Substitutions in a nanobody against a Trk potassium transport subunit

The target is the NAD-binding subunit of the Trk K+ transport system from Streptomyces echinatus, or possibly one domain of it.

Target sequence: MSAPYLIGNAASEQVLRRAGITYARGLVCAVDSDAENVYITLIAHSLNPSLAIVSRASEAASAERLTHAGASSVVSPYITSGRRMALLAVRPHVVDFLEFTRAGSSDVRIEEIRFDADSRLVGRPLRQACGGALPLLIRRADGALEPNPDPETAVQAGDTMIVFGDPGALRPIEDD

Starting nanobody, numbered sequentially rather than by an antibody scheme: EVQLVESGGGLVQAGGSLRLSCVASGIDVESSFLAWYRQPPGNERDWVATILDDLIVEADSVKGRFTVSRDNAKNTLYLQMNSLEPEDTATYYCWDHQNKIWGQGTLVTVSS

This is the structural model for those sequences.
């Protein structure tokens, strides 16, 4: 039995072990204190070096410490909030669109689709692979980002694609 | 090439003390992400303590008894083990988290 991810609000070795940290594939460190998140990250990484750790940081310096302590990704809600406030001041309708895609009253979604080697869509141009969905971004296996990709660009194994569409457009890609 | 060489293990009676050394080459201990692990006989390796910059974290089982330190001039990581218990019997390994390199280990045996 495995737990793919754990969400932690308190740090102690005993709590992490009881939550199954040694078997887990991931941990989310989301407490308000940057220092506590660094501490949790360091202990969790020491207990399970293969663990994928996503940690919250309020300060850029904390984000660097978290990465050095073994965090796989660091999320900075205060930096994100500042960018969002600036965007509202300059581009309010972009914010409206983002909220529209997140609101429960809309069927349209932005989704992440991963293509592994046995996907029947690998090798096909985006225009065929996406059908009625709009591809916004491809992240290649080597980490390269291709925004607004050419419709003739082929899907490759290891790609992650960000797509926009309604359920009818997205389901064929998701079911692949 | 990164290498880690542990030493200082041996036989000690319960309540005694030992200091383990991990001499590094190919890295600078001062700026490295290093740890001590131990493998009791017949068991898997288990975490003991980790040092990153000014942060030290220790496993609950060794807090207050074990102390991690560095000597940057000798490029050496130390583990000072006090109040040893028979349950501390293990092969102790130094680990470099960044380069993913183990040392060869040093055996500590704590007799009752």
């Amino acid at each position: 039995m495995s737990a793919p991810y754990l969400i932690g609000n308190a740090a102690s070795e005993q709590v992490l072990r009881r939550a199954g940290i040694t078997y887990a594939r991931g941990l989310v460190c989301a407490v308000d204190s940057d220092a506590e998140n660094v501490y949790i990250t360091l202990i969790a990484h020491s207990l399970n070096p293969s663990l994928a750790i996503v940690s919250r940081a309020s300060e850029a310096a904390s984000a660097e410490r978290l990465t050095h302590a073994g965090a796989s990704s660091v999320v900075s809600p205060y930096i994100t909030s500042g960018r969002r406030m600036a965007l509202l001041a300059v581009r309010p309708h972009v914010v409206d669109f983002l909220e529209f895609t997140r609101a429960g009253s809309s069927d349209v979604r932005i989704e992440e689709i991963r293509f592994d080697a046995d996907s029947r869509l690998v090798g096909r141009p985006l225009r065929q692979a996406c059908g009625g969905a709009l591809p916004l971004l491809i992240r290649r296996a080597d980490g390269a980002l291709e925004p607004n990709p050419d419709p003739e660009t082929a899907v490759q194994a290891g790609d992650t694609m960000i797509v926009f569409g309604d359920p009818g457009a997205l389901r064929p890609i998701e079911d692949d | 090439e990164v290498q880690l060489v542990e030493s200082g293990g041996g036989l000690v009676q319960a309540g005694g003390s030992l200091r383990l050394s991990c001499v590094a080459s190919g890295i600078d201990v001062e700026s490295s992400f290093l740890a001590w692990y131990r493998q009791p006989p017949g068991n898997e390796r288990d975490w003991v303590a980790t040092i990153l910059d000014d942060l030290i974290v220790e496993a609950d089982s060794v807090k207050g008894r074990f102390t991690v330190s560095r000597d940057n001039a000798k490029n050496t990581l130390y583990l000072q083990m006090n109040s040893l218990e028979p349950e501390d019997t293990a092969t102790y390994y130094c680990w470099d988290h960044q380069n993913k390199i183990w040392g060869q280990g040093t055996l500590v045996t704590v007799s009752s």

Nothing here rests on measurement; every structure and every effect on binding is computed.

In the first trial, is Q98R likely to hurt the interaction? The binder's Q98, in CDR3, has no steady contact with the target.

Prediction: No, it should help. R98 just reaches the target's H68. The longer side chain may bridge a gap that glutamine cannot, though so light a contact is a thin explanation. Q98R enters the parent sequence, the best design so far and the basis of the next trial.

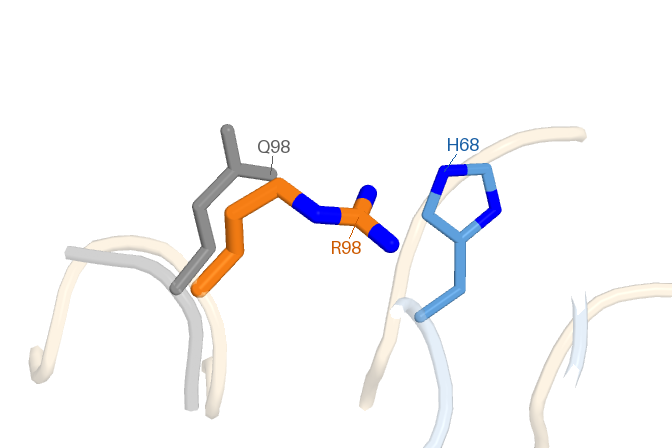
Q98R beside target H68, with the old side chain in gray, the new one in orange and target residues in blue. In every panel, a dashed line is a polar contact in that particular model; some don't hold up in repeat predictions, and the text doesn't count them.

True or false: F33D with I56L changes predicted binding very little. The binder's F33, in CDR1, rests against target L42, H45 and A69, while I56, in CDR2, makes no lasting contact.

Prediction: False; binding deteriorates. D33 only grazes target L42, H68 and A69, L56 brushes target Y39, and the binder's L55 leaves target R65. A carboxylate may be costly to bury beside leucine and alanine, but the two substitutions cannot be judged separately. Neither is kept.

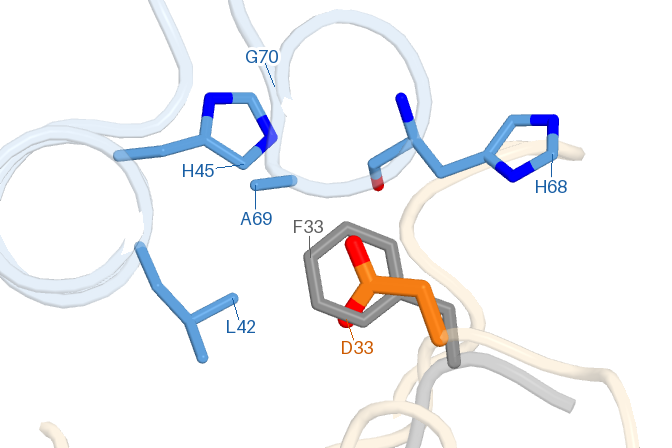
F33D among target L42, H45, H68 and A69.

What is the expected effect of L55T with R98E? The binder's L55, in CDR2, lies against target R65, and R98 lightly touches target H68.

Prediction: The pair is expected to diminish binding. T55 meets target Y39 and L42 and hydrogen-bonds to R65, and E98 hydrogen-bonds to target H68, but the binder's H97 loses its packing on target H45. New hydrogen bonds may not repay the cost of taking polar groups out of water. The parent sequence stands.

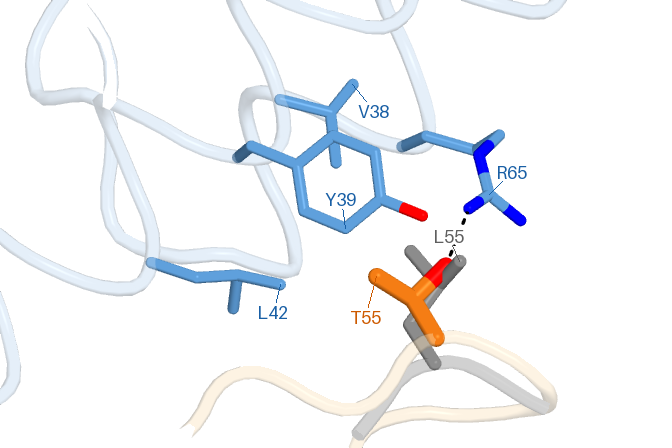
L55T near target Y39, L42 and R65.

Gain, loss or no change from V57W? The binder's V57, in CDR2, sits on a hydrophobic patch formed by target Y39, L42 and I43.

Prediction: A large loss. The complex can no longer be modelled with confidence, so no new contacts can be described. The indole is probably too bulky for a space that valine fits. V57 stays.

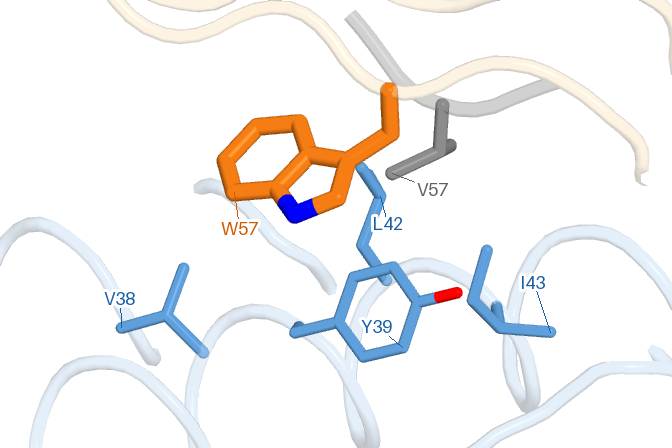
V57W at target Y39, L42 and I43.

Briefly, what does V57Y do to predicted binding? It replaces the same valine on target Y39, L42 and I43.

Prediction: It impairs it. Y57 touches the same target residues, so the contacts alone do not explain the drop. A flat ring may fit this helical surface less well than a compact, branched side chain. Valine is again retained.

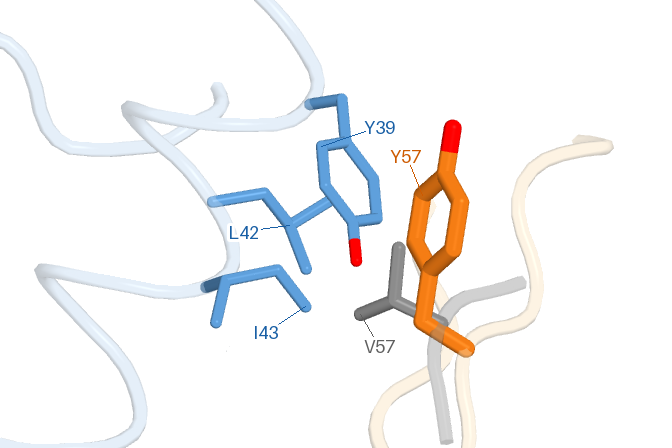
V57Y against target Y39, L42 and I43.

Is F33N likely to weaken the interaction? It removes the binder's ring from target L42, H45 and A69.

Prediction: No, the interaction probably stays about the same. N33 hydrogen-bonds to the backbone of target H68, while the binder's L55 loses touch with target R65. Either the new bond offsets the lost packing or the ring contributes little to begin with. The parent sequence keeps F33.

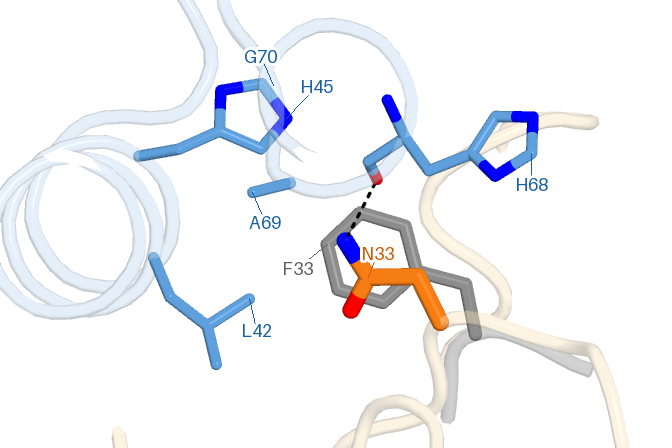
F33N near target L42, H45, H68 and A69.

True or false: F33D with R98N leaves predicted binding nearly unchanged. In the parent sequence, F33 lies on target L42, H45 and A69, and R98 skims target H68.

Prediction: False; binding deteriorates sharply, and no reliable arrangement of the complex emerges. Both designs with D33 fare worse than the one with neutral asparagine, which hints that negative charge is unwelcome there. Giving up the helpful R98 may add to the damage. The pair is dropped.

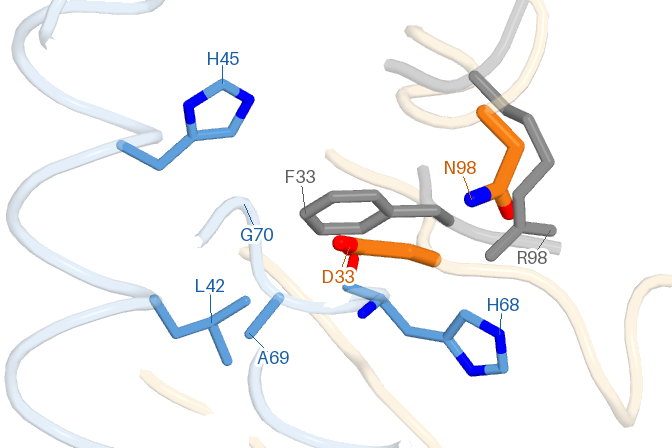
F33D and R98N, with target L42, H45, H68 and A69.

What effect should we expect from L52F with L55I? Both are in the binder's CDR2, where L52 contacts target L42, H68 and A69, and L55 contacts target R65.

Prediction: They are expected to have little effect. F52 keeps the leucine's partners and adds target R65, I55 shifts to target L42, and the binder's D53 gains a salt bridge with R65. The loop seems to accommodate these hydrophobic replacements by rearranging its contacts, without net benefit. Both leucines remain.

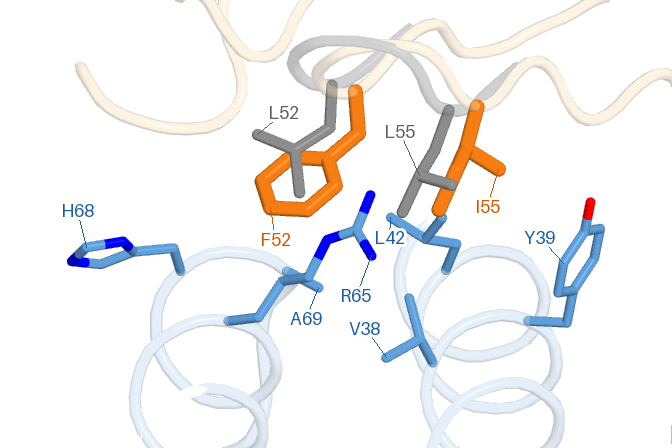
L52F and L55I near target L42, R65, H68 and A69.

Gain, loss or no change from V57F? The binder's valine is still seated on target Y39, L42 and I43.

Prediction: A large loss, with no trustworthy model of the bound state. All three aromatic replacements fall short of valine, which suggests limited room and a preference for aliphatic shape. Why tyrosine suffers less than the smaller phenylalanine is unclear. V57 is kept.

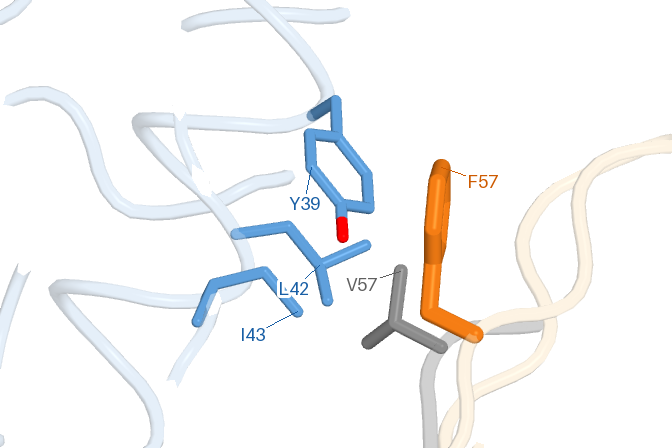
V57F beside target Y39, L42 and I43.

In short, how does F33A affect predicted binding? The binder's phenylalanine covers target L42, H45 and A69.

Prediction: It improves it. A33 makes only faint contact with target L42, H68 and A69, but its neighbors change. The binder's S31 gains a backbone hydrogen bond to target H68, and its framework Y37 settles on target S46 and P49. Meanwhile, binder D46 loses its salt bridge with target R17, binder W47 leaves target I43, and binder L55 leaves target R65. A small, uncharged side chain probably lets the nanobody seat itself differently, to its overall advantage. F33A joins Q98R in the parent sequence.

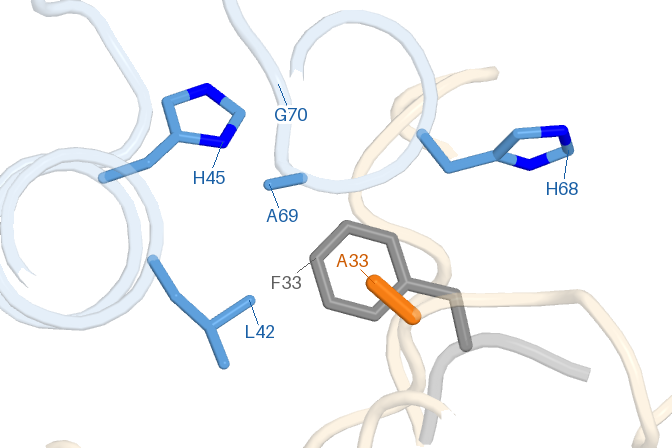
F33A facing target L42, H45, H68 and A69.

Is D53E with V57I likely to hurt the interaction? In the current parent sequence, D53 of CDR2 forms a salt bridge with target R65, and V57 touches target Y39 and I43.

Prediction: No, the pair should help. E53 keeps the salt bridge and also lies against R65, while I57 reaches target L42 as well as Y39 and I43. Each side chain grows by one carbon and keeps its chemistry, plausibly filling space without the bulk of a ring. Their shares of the gain are unknown, and both are carried forward.

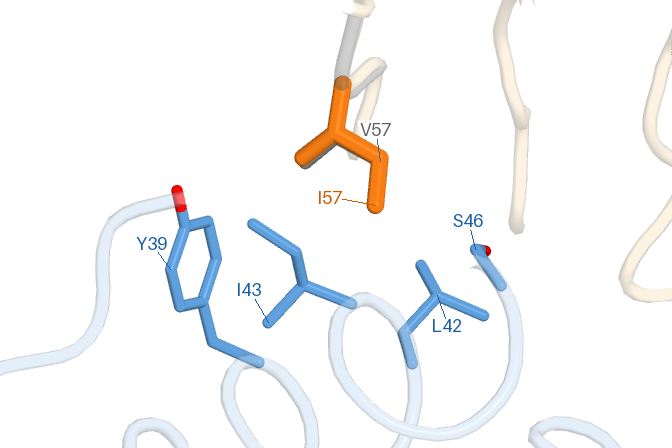
V57I against target Y39, L42 and I43.

True or false: A33L with K100L makes little difference to predicted binding. The binder's A33 is barely in reach of target L42, H68 and A69, and K100, in CDR3, grazes target H45 and P49.

Prediction: False; binding deteriorates greatly. L33 presses on target A69, and L100 has no steady partner. Binder S31 loses its hydrogen bond to target H68, binder Y37 leaves target P49, and binder E53 no longer packs along target R65. The salt bridge from binder D46 to target R17 returns, and binder L52 meets target H68. Bulk at 33 may undo the seating that alanine allows, though losing the lysine could also matter. Neither substitution is adopted.

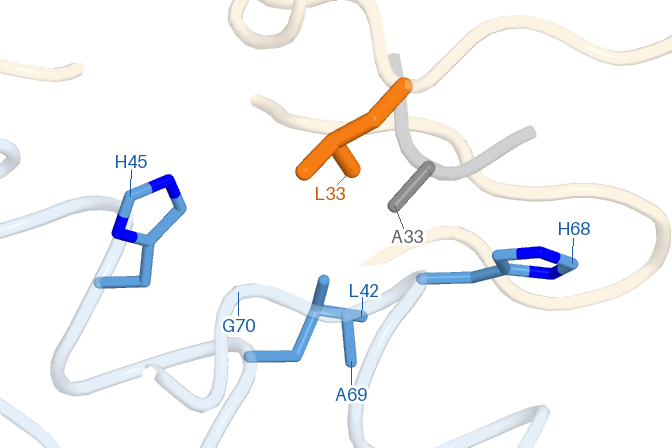
A33L near target L42, H45, H68 and A69.

What is the expected effect of H97G? The binder's H97, in CDR3, now nestles among target L42, H45, S46 and A69, hydrogen-bonding to H45, S46 and the backbone of A69.

Prediction: It is expected to diminish binding greatly. G97 scarcely touches target H45, and binder Y37 loses target P49. Binder D46 regains target R17 and binder L52 gains target H68, without making up the loss. The imidazole appears to be an anchor that supplies both shape and hydrogen bonds, and glycine may also loosen the loop. H97 stays.

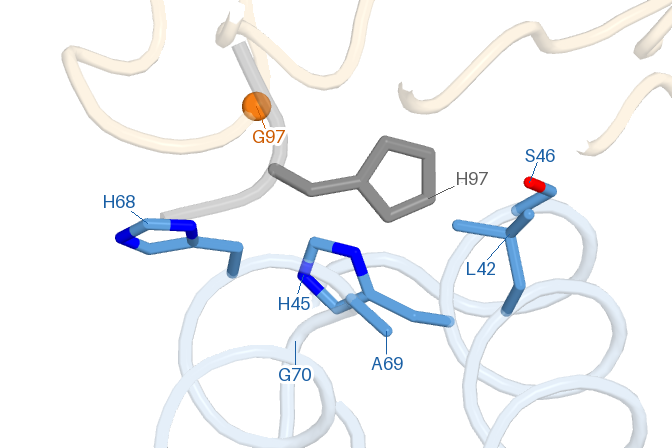
H97G among target L42, H45, S46 and A69.

Gain, loss or no change from E53P with L55G? The binder's E53 packs along target R65 and pairs with its charge, while L55 now rests on target Y39 and L42.

Prediction: A large loss, leaving the binder's placement uncertain. The pair removes a charge partner and a hydrophobic side chain, and proline and glycine could both reshape CDR2. Any of these may be responsible. The parent sequence is unchanged.

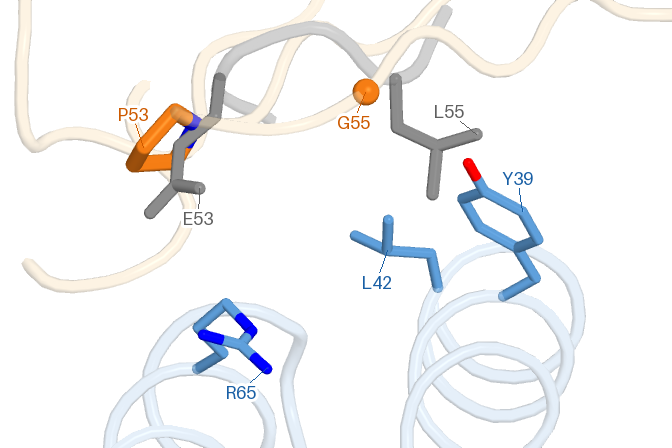
L55G and E53P near target Y39, L42 and R65.

Briefly, what do A33Y and W95L together do to predicted binding? The binder's A33 lightly contacts target L42, H68 and A69, and W95, in CDR3, lies on target H45 and P49.

Prediction: They impair it. Y33 packs against target L42, H45 and A69 and hydrogen-bonds to H45 and the A69 backbone, but L95 makes no steady contact. The surrounding shifts repeat those seen with A33L and K100L, including the loss of the bond from binder S31 to target H68. That points to bulk at 33 changing the seating, although the missing tryptophan may cost as much or more. Both are set aside.

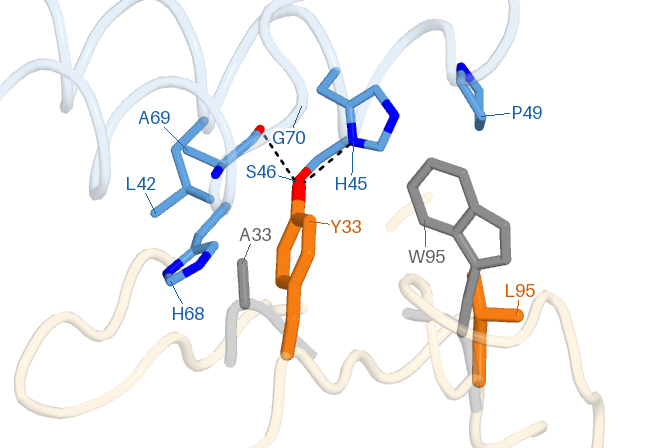
A33Y and W95L with target L42, H45, P49 and A69.

Is T50Q likely to harm the interaction? The binder's T50, in CDR2, touches target L42 and hydrogen-bonds to target S46.

Prediction: Yes, it likely hurts it badly. Q50 keeps both contacts and adds a hydrogen bond to the L42 backbone, so the contacts do not account for the result. A long, flexible side chain may be strained where threonine fits compactly. T50 is retained.

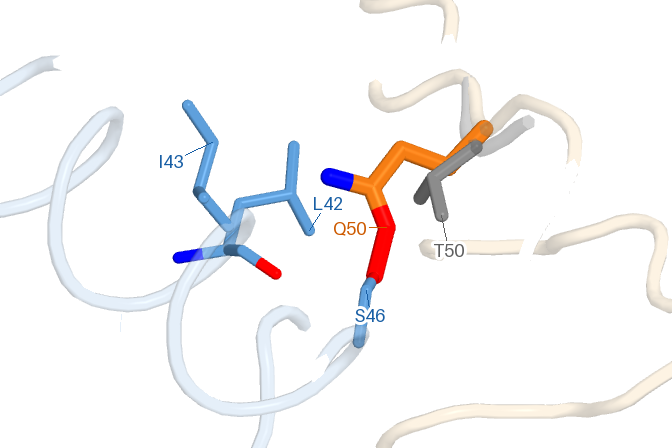
T50Q beside target L42, I43 and S46.

The best design overall carries F33A, D53E, V57I and Q98R. It is predicted to bind far better than the starting nanobody, and its interface is modelled with confidence.

Final sequence: EVQLVESGGGLVQAGGSLRLSCVASGIDVESSALAWYRQPPGNERDWVATILEDLIIEADSVKGRFTVSRDNAKNTLYLQMNSLEPEDTATYYCWDHRNKIWGQGTLVTVSS

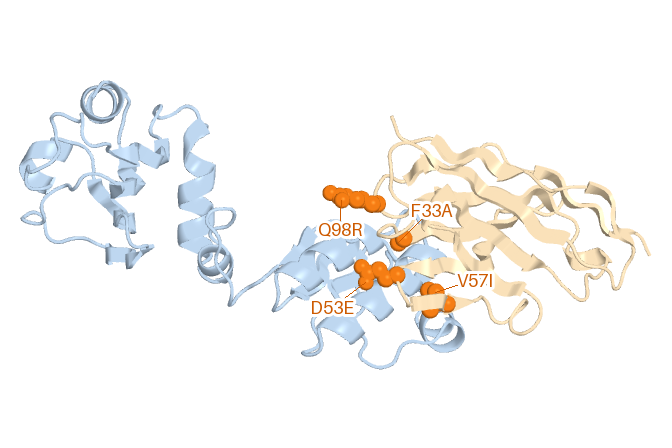
The whole final complex, with the target in pale blue, the binder in pale orange and the side chains that differ from the start as orange spheres.

What does this target want from a binder? The predictions favor close coverage of the target helix running from Y39 to L47. On the binder, that means aliphatic side chains at 52, 55 and 57 over target Y39, L42 and I43, a compact threonine at 50 for target S46, and histidine at 97 to link target H45, S46 and A69. Aromatic Y37, W47 and W95 cover the stretch from target H45 to P49 in the model, though none is tested alone.

Around that core, the predictions favor an acidic residue at binder position 53 for target R65, arginine at 98 against target T67 and H68, and alanine at 33, which appears to let binder S31 reach target H68. They disfavor aromatic rings at 57, glutamine at 50 and glycine at 97. Less certainly, because these come in pairs, they also disfavor negative charge or restored bulk at 33, and proline at 53 with glycine at 55. An extra hydrogen bond does not by itself improve a prediction here; side chains that fit the available space seem to matter more.